Designing a nanobody against the small subunit of exodeoxyribonuclease 7

A glutamate at the end of a helix stands out on this target, placing a negative charge right beside a strip of leucines, isoleucines and valines. The target is the small subunit of exodeoxyribonuclease 7 from Bacteroidota, and the binder is a 125-residue nanobody. All structures and outcomes here come from prediction, and none is confirmed by experiment.

Target sequence: MTKKNISFNDAIAEVEAILKKIESGVLDVDLLSESVKRASELIKICQKKLRDAEVEIEKIFTESQKEQ

Starting binder: EVQLVESGGGLVQPGGSLRLSCAASGVIFNILMMGWFRQAPGKGREFVATHKQILSVGRTNYADSVKGRFTISRDNAGNSVYLQMNSLRAEDTAVYYCLFLKVGPSDDESGYQYWGQGTQVTVSS

In silico complex, binder last:
Amino acid sequence: MTKKNISFNDAIAEVEAILKKIESGVLDVDLLSESVKRASELIKICQKKLRDAEVEIEKIFTESQKEQ
Amino acid sequence: EVQLVESGGGLVQPGGSLRLSCAASGVIFNILMMGWFRQAPGKGREFVATHKQILSVGRTNYADSVKGRFTISRDNAGNSVYLQMNSLRAEDTAVYYCLFLKVGPSDDESGYQYWGQGTQVTVSS
């Protein structure tokens, strides 16, 4: 299995697909926990990507203020 | 451990209305989805309505059989979810369960999902 570095957009799409399965009316309680765990991991990846971007933007803004 | 408690079920005539409530006994952070599922006698548990929260974007979804009659909502604090059921029909008779799914780890697999014990809705003359 090749190593995969999932993108923000791909992670969101997978989360949406997981939740759509839950809503499709085929609810398998035994598989639900594993699916939700995967969705949770993907959301955490997305949250980290957003936090890293916010931190970088904040650095740029702060550095611009100090130059004044 | 956090538990979900449903209330608001009961006996109602066809065409009537009920409002179901589901409250968490504590705080659940980072909720991914809140929803209602139902189970009629002799059938599997089926989807009714969900409110999904994906990276601060909320979306609702409904089973085709309840669209236009049922409305899911939540309180501002996000610890409770509601189901307003209007124009009730005999086919809506079931035990209604609420479900919360959260983002983030717990000490076991059950920490990703929380189910209520159910509330009976009976639509009969």
């Amino acid at each position: 299995m090749t190593k995969k570095n999932i993108s923000f957009n791909d992670a969101i799409a997978e989360v949406e697909a997981i939740l759509k399965k839950i809503e499709s009316g085929v609810l398998d309680v035994d598989l639900l926990s594993e699916s939700v765990k995967r969705a949770s991991e993907l959301i955490k990846i997305c949250q980290k990507k957003l936090r890293d971007a916010e931190v970088e933007i904040e650095k740029i803004f702060t550095e611009s203020q100090k130059e004044q | 451990e956090v538990q979900l408690v449903e209330s608001g079920g009961g006996l109602v005539q066809p065409g009537g209305s009920l409002r179901l409530s589901c409250a968490a006994s504590g705080v659940i952070f980072n909720i991914l989805m809140m929803g209602w599922f139902r189970q009629a006698p002799g059938k599997g548990r089926e989807f009714v309505a969900t409110h999904k929260q994906i990276l601060s974007v909320g979306r609702t979804n409904y089973a085709d059989s309840v669209k236009g009659r049922f409305t899911i909502s939540r309180d501002n604090a996000g610890n409770s979810v509601y189901l307003q059921m209007n124009s009730l029909r005999a086919e809506d008779t079931a035990v209604y369960y609420c479900l919360f799914l959260k983002v983030g780890p717990s000490d076991d697999e059950s920490g990703y999902q929380y189910w209520g014990q159910g509330t009976q809705v009976t639509v009969s003359s």

Numbering runs sequentially along each chain and follows no antibody scheme. In the starting model the glutamate, target Glu23, forms a salt bridge with binder Lys52 and hydrogen bonds with binder Thr50 and Asn61. The binder's CDR1 and CDR2 loops cover hydrophobic residues around target Leu19 and Ile43, its framework meets target Leu27, and CDR3 follows the helix bearing target Val36 and Ser40. Each design is made from the best one so far, called the reference, and compared with it.

Design 1. The binder carrying Leu32→Ile + Leu101→Phe + Pro105→Asp is predicted to underperform the starting reference in binding the target. In the reference, binder Leu32 rests on target Leu19 and Ile43, binder Leu101 meets target Val36, and binder Pro105 grazes target Lys44. The variant cannot be placed reliably, so its contacts are unknown and no single substitution can be blamed. The reference stays.

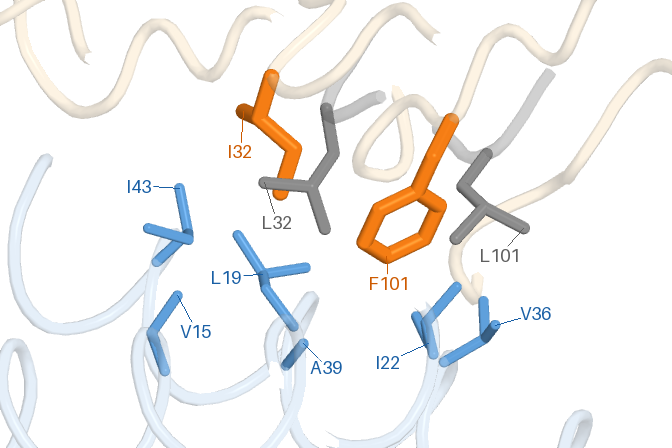
Leu101→Phe and Leu32→Ile near target Leu19, Ile22, Val36 and Ile43, with old side chains gray, new ones orange and target residues blue. Here and below, any dashes link polar atoms that lie close in one sampled model; some don't hold up in repeat predictions, and the text doesn't count them.

Design 2. In the presence of Lys102→Thr, predicted binding appears enhanced. This CDR3 side chain hardly reaches the target, brushing its Ser40 as lysine and its Val36 as threonine. The changes lie nearby: binder Leu101 gains target Leu32, binder Val103 gains target Ser40, and binder Glu109 forms a backbone hydrogen bond with target Lys44, while binder Tyr112 gives up its packing against target Val36, Lys37 and Ser40. The shorter, uncharged threonine may let the loop settle differently along the helix. This design becomes the reference.

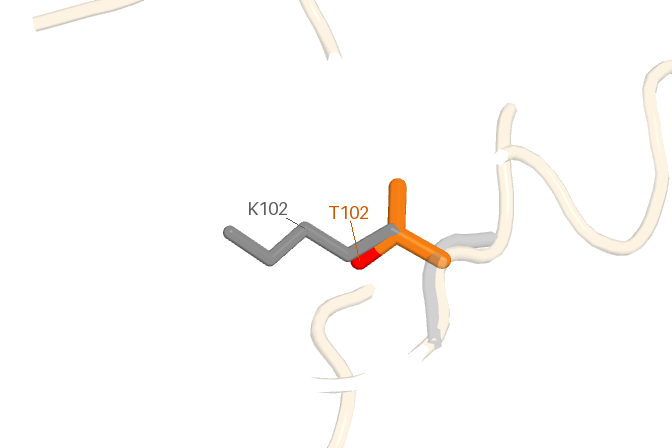
Lys102→Thr, with no target residue close enough to be drawn.

Design 3. With Gly111→Arg, the modelled association with the target seems to deteriorate. In the reference, Gly111 of CDR3 makes a backbone hydrogen bond to target Ser40, but the variant yields no dependable pose. Glycine lets a backbone turn tightly and approach closely, which a long side chain may prevent. The substitution is dropped.

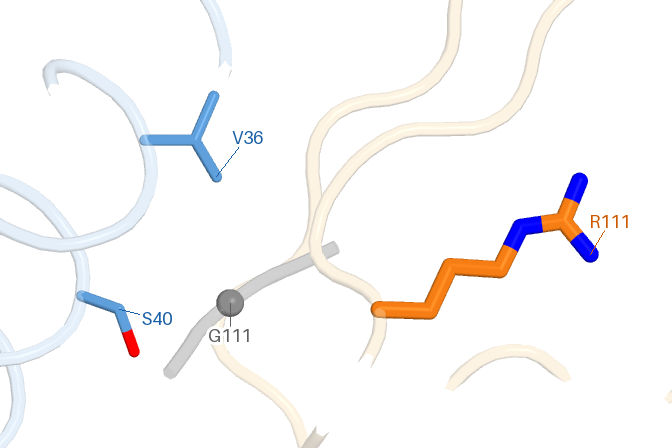
Gly111→Arg near target Val36 and Ser40, with the variant laid onto the earlier design's pose.

Design 4. Leu101→Val seems not to matter for predicted binding. The shorter CDR3 side chain keeps target Val36 but no longer reaches target Leu32. Binder Trp115 loses target Leu27 and Leu32, binder Phe37 shifts from target Leu27 to Glu23, and binder Met33 picks up target Ile22. These gains and losses may roughly cancel. The reference keeps leucine.

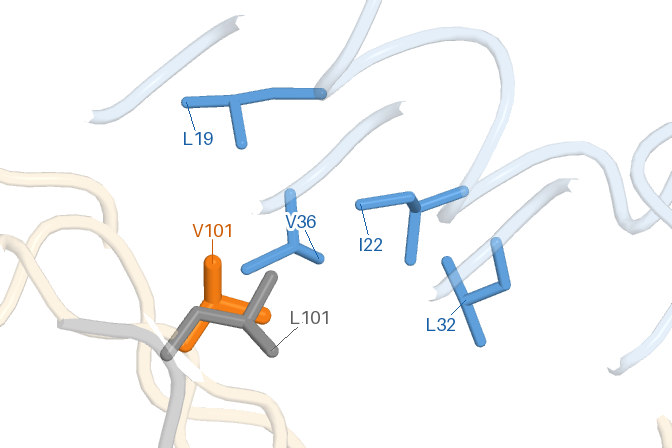
Leu101→Val among target Leu19, Ile22, Leu32 and Val36.

Design 5. The binder carrying Leu32→Gln + Leu55→Tyr + Gln113→Val is predicted to bind far less well than the reference. Before the change, Leu55 of CDR2 nestles among target Phe8, Ile12, Ile43 and Cys46, binder Leu32 covers target Leu19 and Ile43, and binder Gln113 touches the target's own Leu32. No trustworthy arrangement emerges afterward. A polar amide on a hydrophobic patch and a bulky ring in a leucine's place are both plausible costs, but their effects cannot be separated. None of the substitutions is kept.

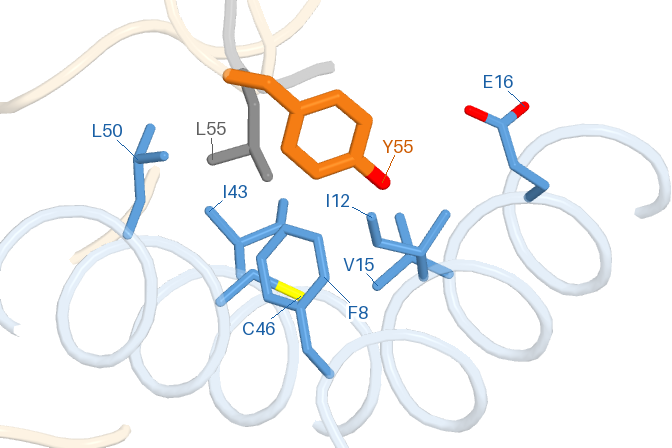
Leu55→Tyr with target Phe8, Ile12, Ile43, Cys46 and their neighbours.

Design 6. In the presence of Gly104→Trp, computed binding appears diminished. The CDR3 glycine makes a backbone hydrogen bond to target Ser40, whereas tryptophan only skims target Lys44. Binder Leu101 also loses target Leu32, and binder Glu109 loses its bond to target Lys44, although binder Tyr112 returns to target Val36 and Lys37. The large ring seems to displace the loop while adding little packing of its own. Glycine stays.

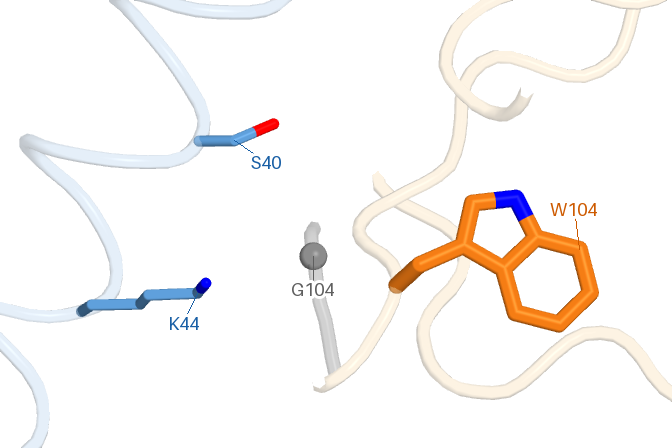
Gly104→Trp beside target Ser40 and Lys44.

Design 7. With Gly111→Asn, the predicted association seems to weaken. Asparagine finds no lasting partner, and the glycine's backbone hydrogen bond to target Ser40 disappears, as do those from binder Ser106 and Glu109 to target Lys44. Since both arginine and the smaller, neutral asparagine fare worse here, the loop's shape probably depends on glycine itself. The reference is unchanged.

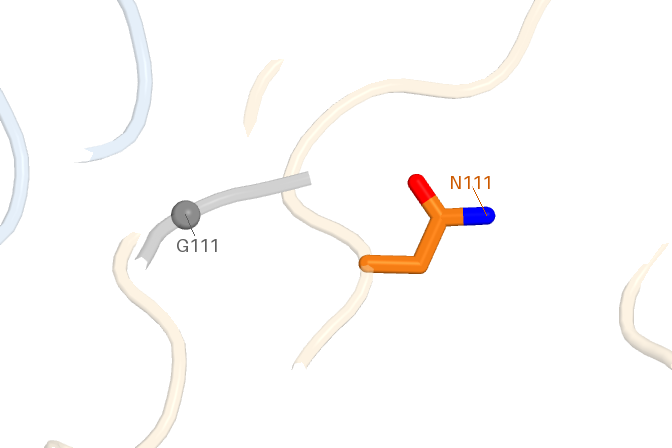
Gly111→Asn, with the old binder laid onto the new pose and no target residue near enough to be drawn.

Design 8. Leu101→Phe, this time alone, seems to hurt predicted binding. Leucine touches target Leu32 and Val36, while phenylalanine reaches target Leu19, Ile22, Ser35 and Val36. Touching more residues therefore need not mean a better fit, and the contacts alone do not explain the result. Given that valine is tolerated, one inference is that a rigid aromatic ring crowds this spot. Leucine is retained.

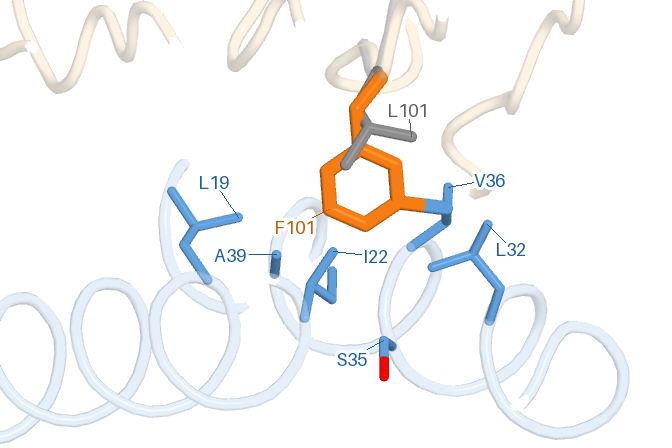
Leu101→Phe among target Leu19, Ile22, Leu32, Ser35, Val36 and Ala39.

Design 9. The binder carrying Thr50→His + Tyr112→Arg falls far short of the reference in predicted binding. Thr50 of CDR2 lies against target Glu23 and hydrogen bonds to it, whereas Tyr112 of CDR3 only brushes target Val36. The variant's placement is too uncertain to read contacts from. A larger histidine could disrupt the polar cluster around the glutamate, though the arginine may also contribute. Both are discarded.

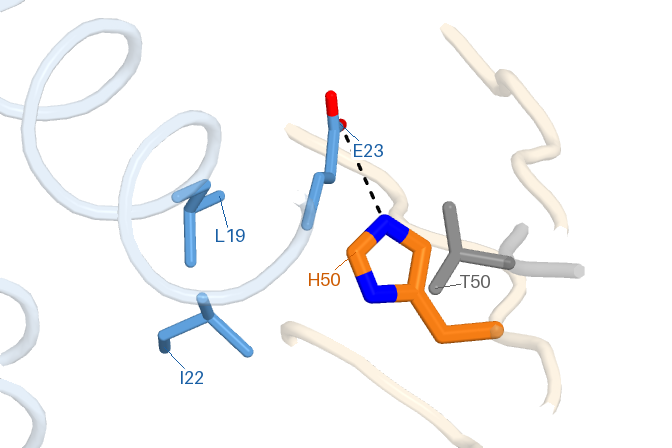
Thr50→His beside target Leu19, Ile22 and Glu23.

Design 10. In the presence of Ser110→Asp + Gln113→Tyr, modelled binding appears enhanced. Binder Ser110 already lies against target Lys37, and aspartate keeps that contact while adding a salt bridge. Further along CDR3, glutamine touches target Leu32, while tyrosine spreads over target Leu32, Ser33 and Val36; binder Leu101 meanwhile loses target Leu32. Charge pairing and broader packing could each help, and neither is tested alone. Both pass into the new reference.

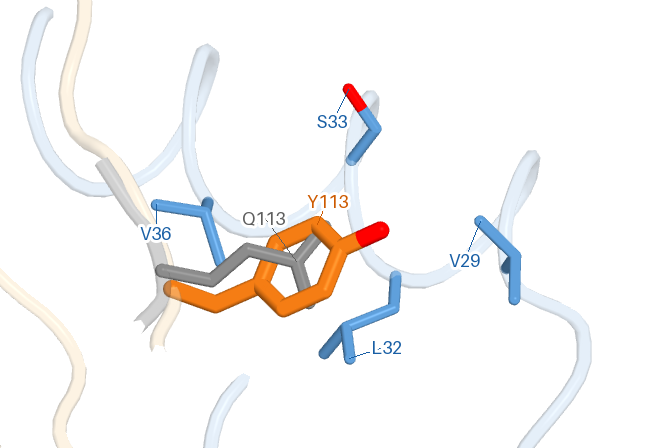
Gln113→Tyr with target Val29, Leu32, Ser33 and Val36.

Design 11. With Lys52→Arg + Ser106→Gly, the computed association seems to hold. In CDR2, arginine does what lysine does, lying against target Leu19 and pairing with target Glu23. In CDR3, glycine preserves the serine's backbone hydrogen bond to target Lys44, which evidently needs no serine side chain. The conserved contacts fit the even result, and the reference stays.

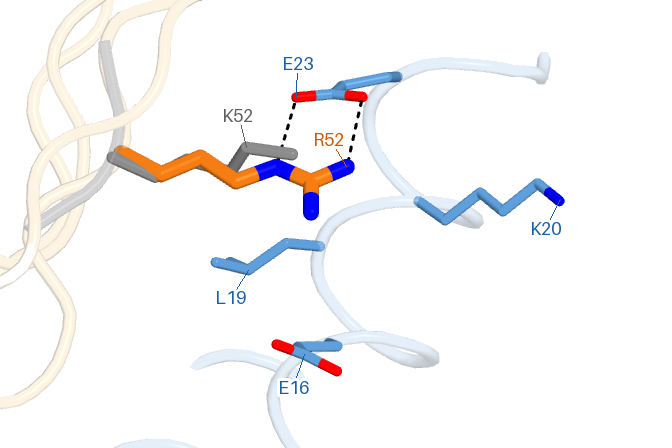
Lys52→Arg near target Glu16, Leu19, Lys20 and Glu23.

Design 12. Ser106→Asp + Asp107→Glu seems to make no difference to predicted binding. Binder position 106 keeps its backbone hydrogen bond to target Lys44, and position 107 remains at the fringe of that lysine. No salt bridge appears, which suggests that an acid near a lysine gains little unless the charged groups actually meet. Neither substitution is carried forward.

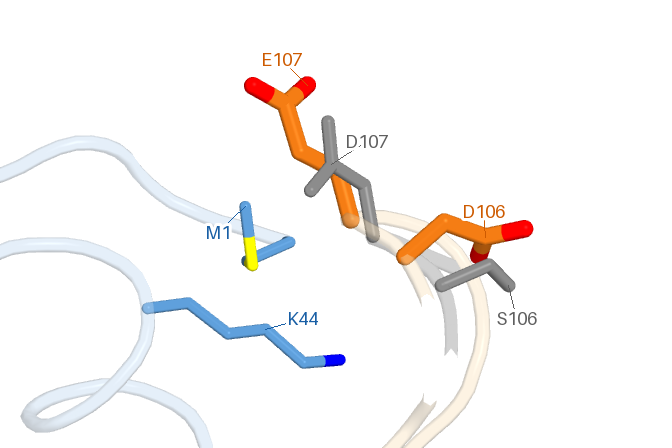
Ser106→Asp and Asp107→Glu with target Met1 and Lys44.

Design 13. The binder carrying Lys52→Arg + Ser56→Gly + Pro105→Ala is predicted to outperform the reference in binding the target. Arginine again keeps the lysine's contacts with target Leu19 and Glu23. Positions 56 in CDR2 and 105 in CDR3 have no persistent contact with the target before or after, so the contacts do not explain the gain. Adding a glycine and removing a proline may ease the loops into place, but that is conjecture. This design becomes the reference.

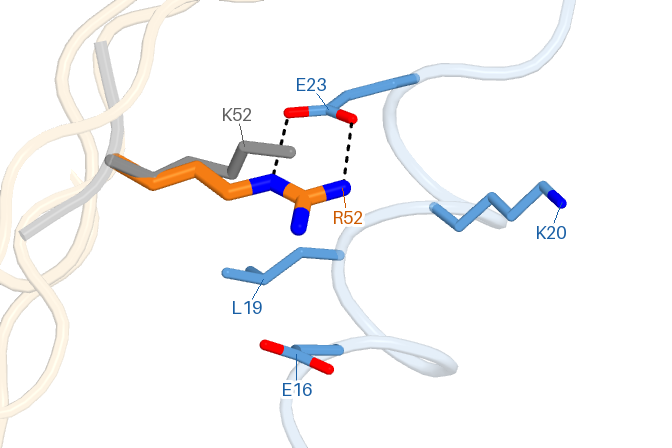
Lys52→Arg alongside target Glu16, Leu19, Lys20 and Glu23.

Design 14. In the presence of Arg52→Lys + Leu101→Val + Tyr112→Lys, predicted binding appears unaffected. Binder position 52 retains target Leu19 and Glu23, position 101 still rests on target Val36, and position 112 still only grazes it. Elsewhere, binder Met33 gains target Leu19 and Ile22, and binder Phe37 moves from target Leu27 to Glu23. Binder Arg45 and Phe47 lose their backbone hydrogen bonds with target Leu27 and Gly25, respectively. The exchange resembles that in design 4, and the reference stands.

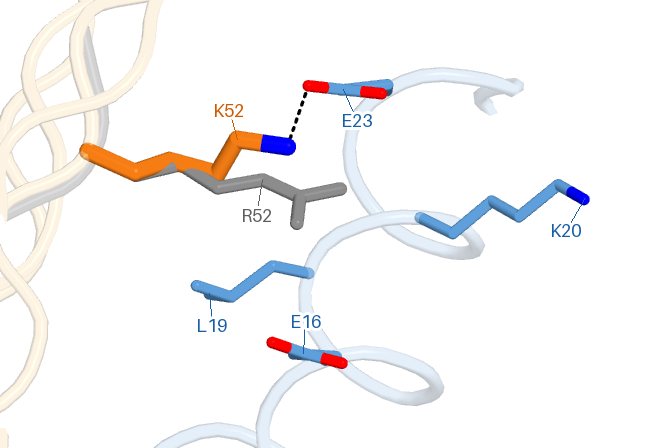
Arg52→Lys near target Glu16, Leu19, Lys20 and Glu23.

Design 15. With Gly104→Leu, the modelled association seems to deteriorate. The backbone hydrogen bond at this CDR3 position switches from target Ser40 to target Lys44. Leucine and tryptophan both lose the serine bond, which suggests that bulk here keeps the loop from its close approach to the helix. Glycine is kept.

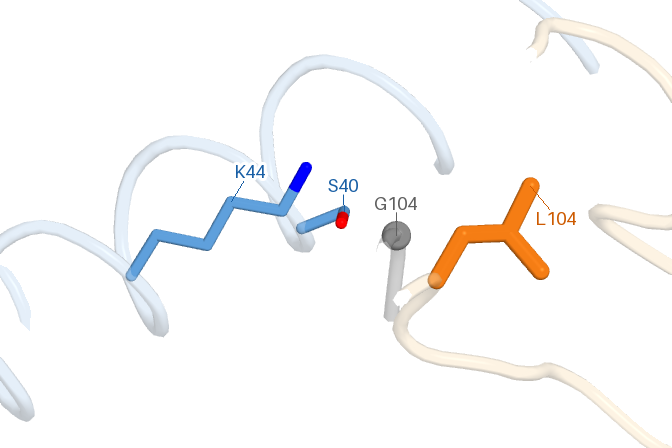
Gly104→Leu beside target Ser40 and Lys44.

Design 16. Leu55→Pro seems to hurt predicted binding. Leucine spans target Phe8, Ile12, Ile43 and Cys46, of which proline keeps only Ile43, and binder Leu32 also loses target Leu19. Proline is probably too short to fill this hydrophobic patch, and its constrained backbone may reshape CDR2. The reference remains.

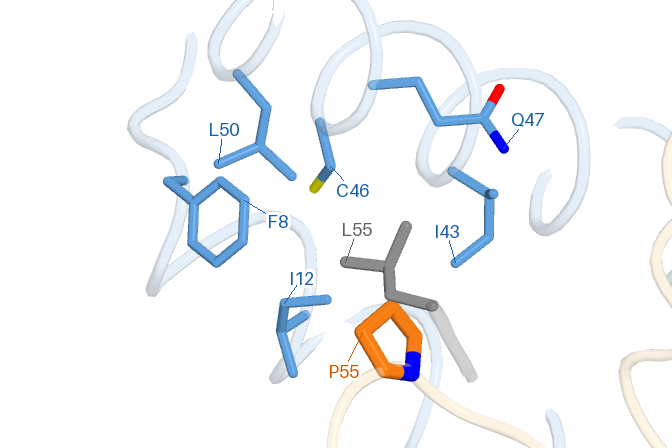
Leu55→Pro with target Phe8, Ile12, Ile43, Cys46, Gln47 and Leu50.

The best overall is design 13, which differs from the start by Lys52→Arg + Ser56→Gly + Lys102→Thr + Pro105→Ala + Ser110→Asp + Gln113→Tyr. It is predicted to bind far better than the starting binder, and its interface is modelled with moderate confidence.

Final binder: EVQLVESGGGLVQPGGSLRLSCAASGVIFNILMMGWFRQAPGKGREFVATHRQILGVGRTNYADSVKGRFTISRDNAGNSVYLQMNSLRAEDTAVYYCLFLTVGASDDEDGYYYWGQGTQVTVSS

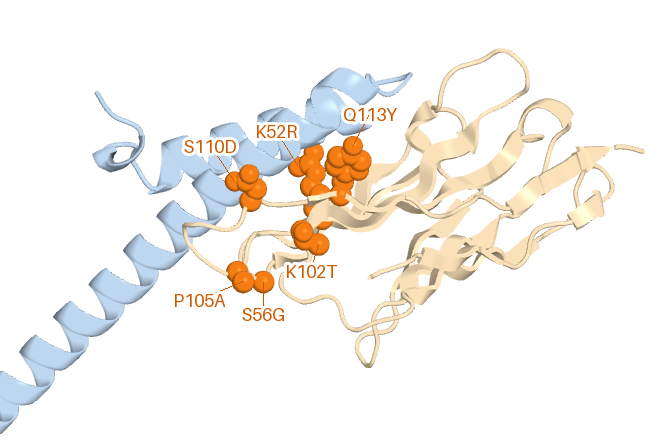
The whole final complex, with the target pale blue, the binder pale orange and side chains that differ from the start as orange spheres.

Against this target, the predictions favor aliphatic side chains over the hydrophobic strip: leucine at binder position 55 for the patch around target Phe8, and leucine or valine at 101 for target Val36. Binder Leu32 and Ile54 cover target Leu19, while framework Phe37 and Trp115 cover target Leu27. For target Glu23, the favored designs keep the hydrogen-bonding Thr50 and Asn61 and a positive charge at 52, either lysine or arginine.

In CDR3, the predictions favor glycine at 104 and 111 for backbone bonds to target Ser40, and threonine over lysine at 102. They also favor, as a pair, aspartate at 110 facing target Lys37 and tyrosine at 113 over target Leu32 and Ser33. Binder Gly56 and Ala105 are supported only in combination with Arg52. The predictions argue against replacing either of the glycines at 104 and 111, against phenylalanine at 101 and against proline at 55. Glutamine at binder position 32, histidine at 50 and tyrosine at 55 are also suspect, though each is seen only alongside other substitutions.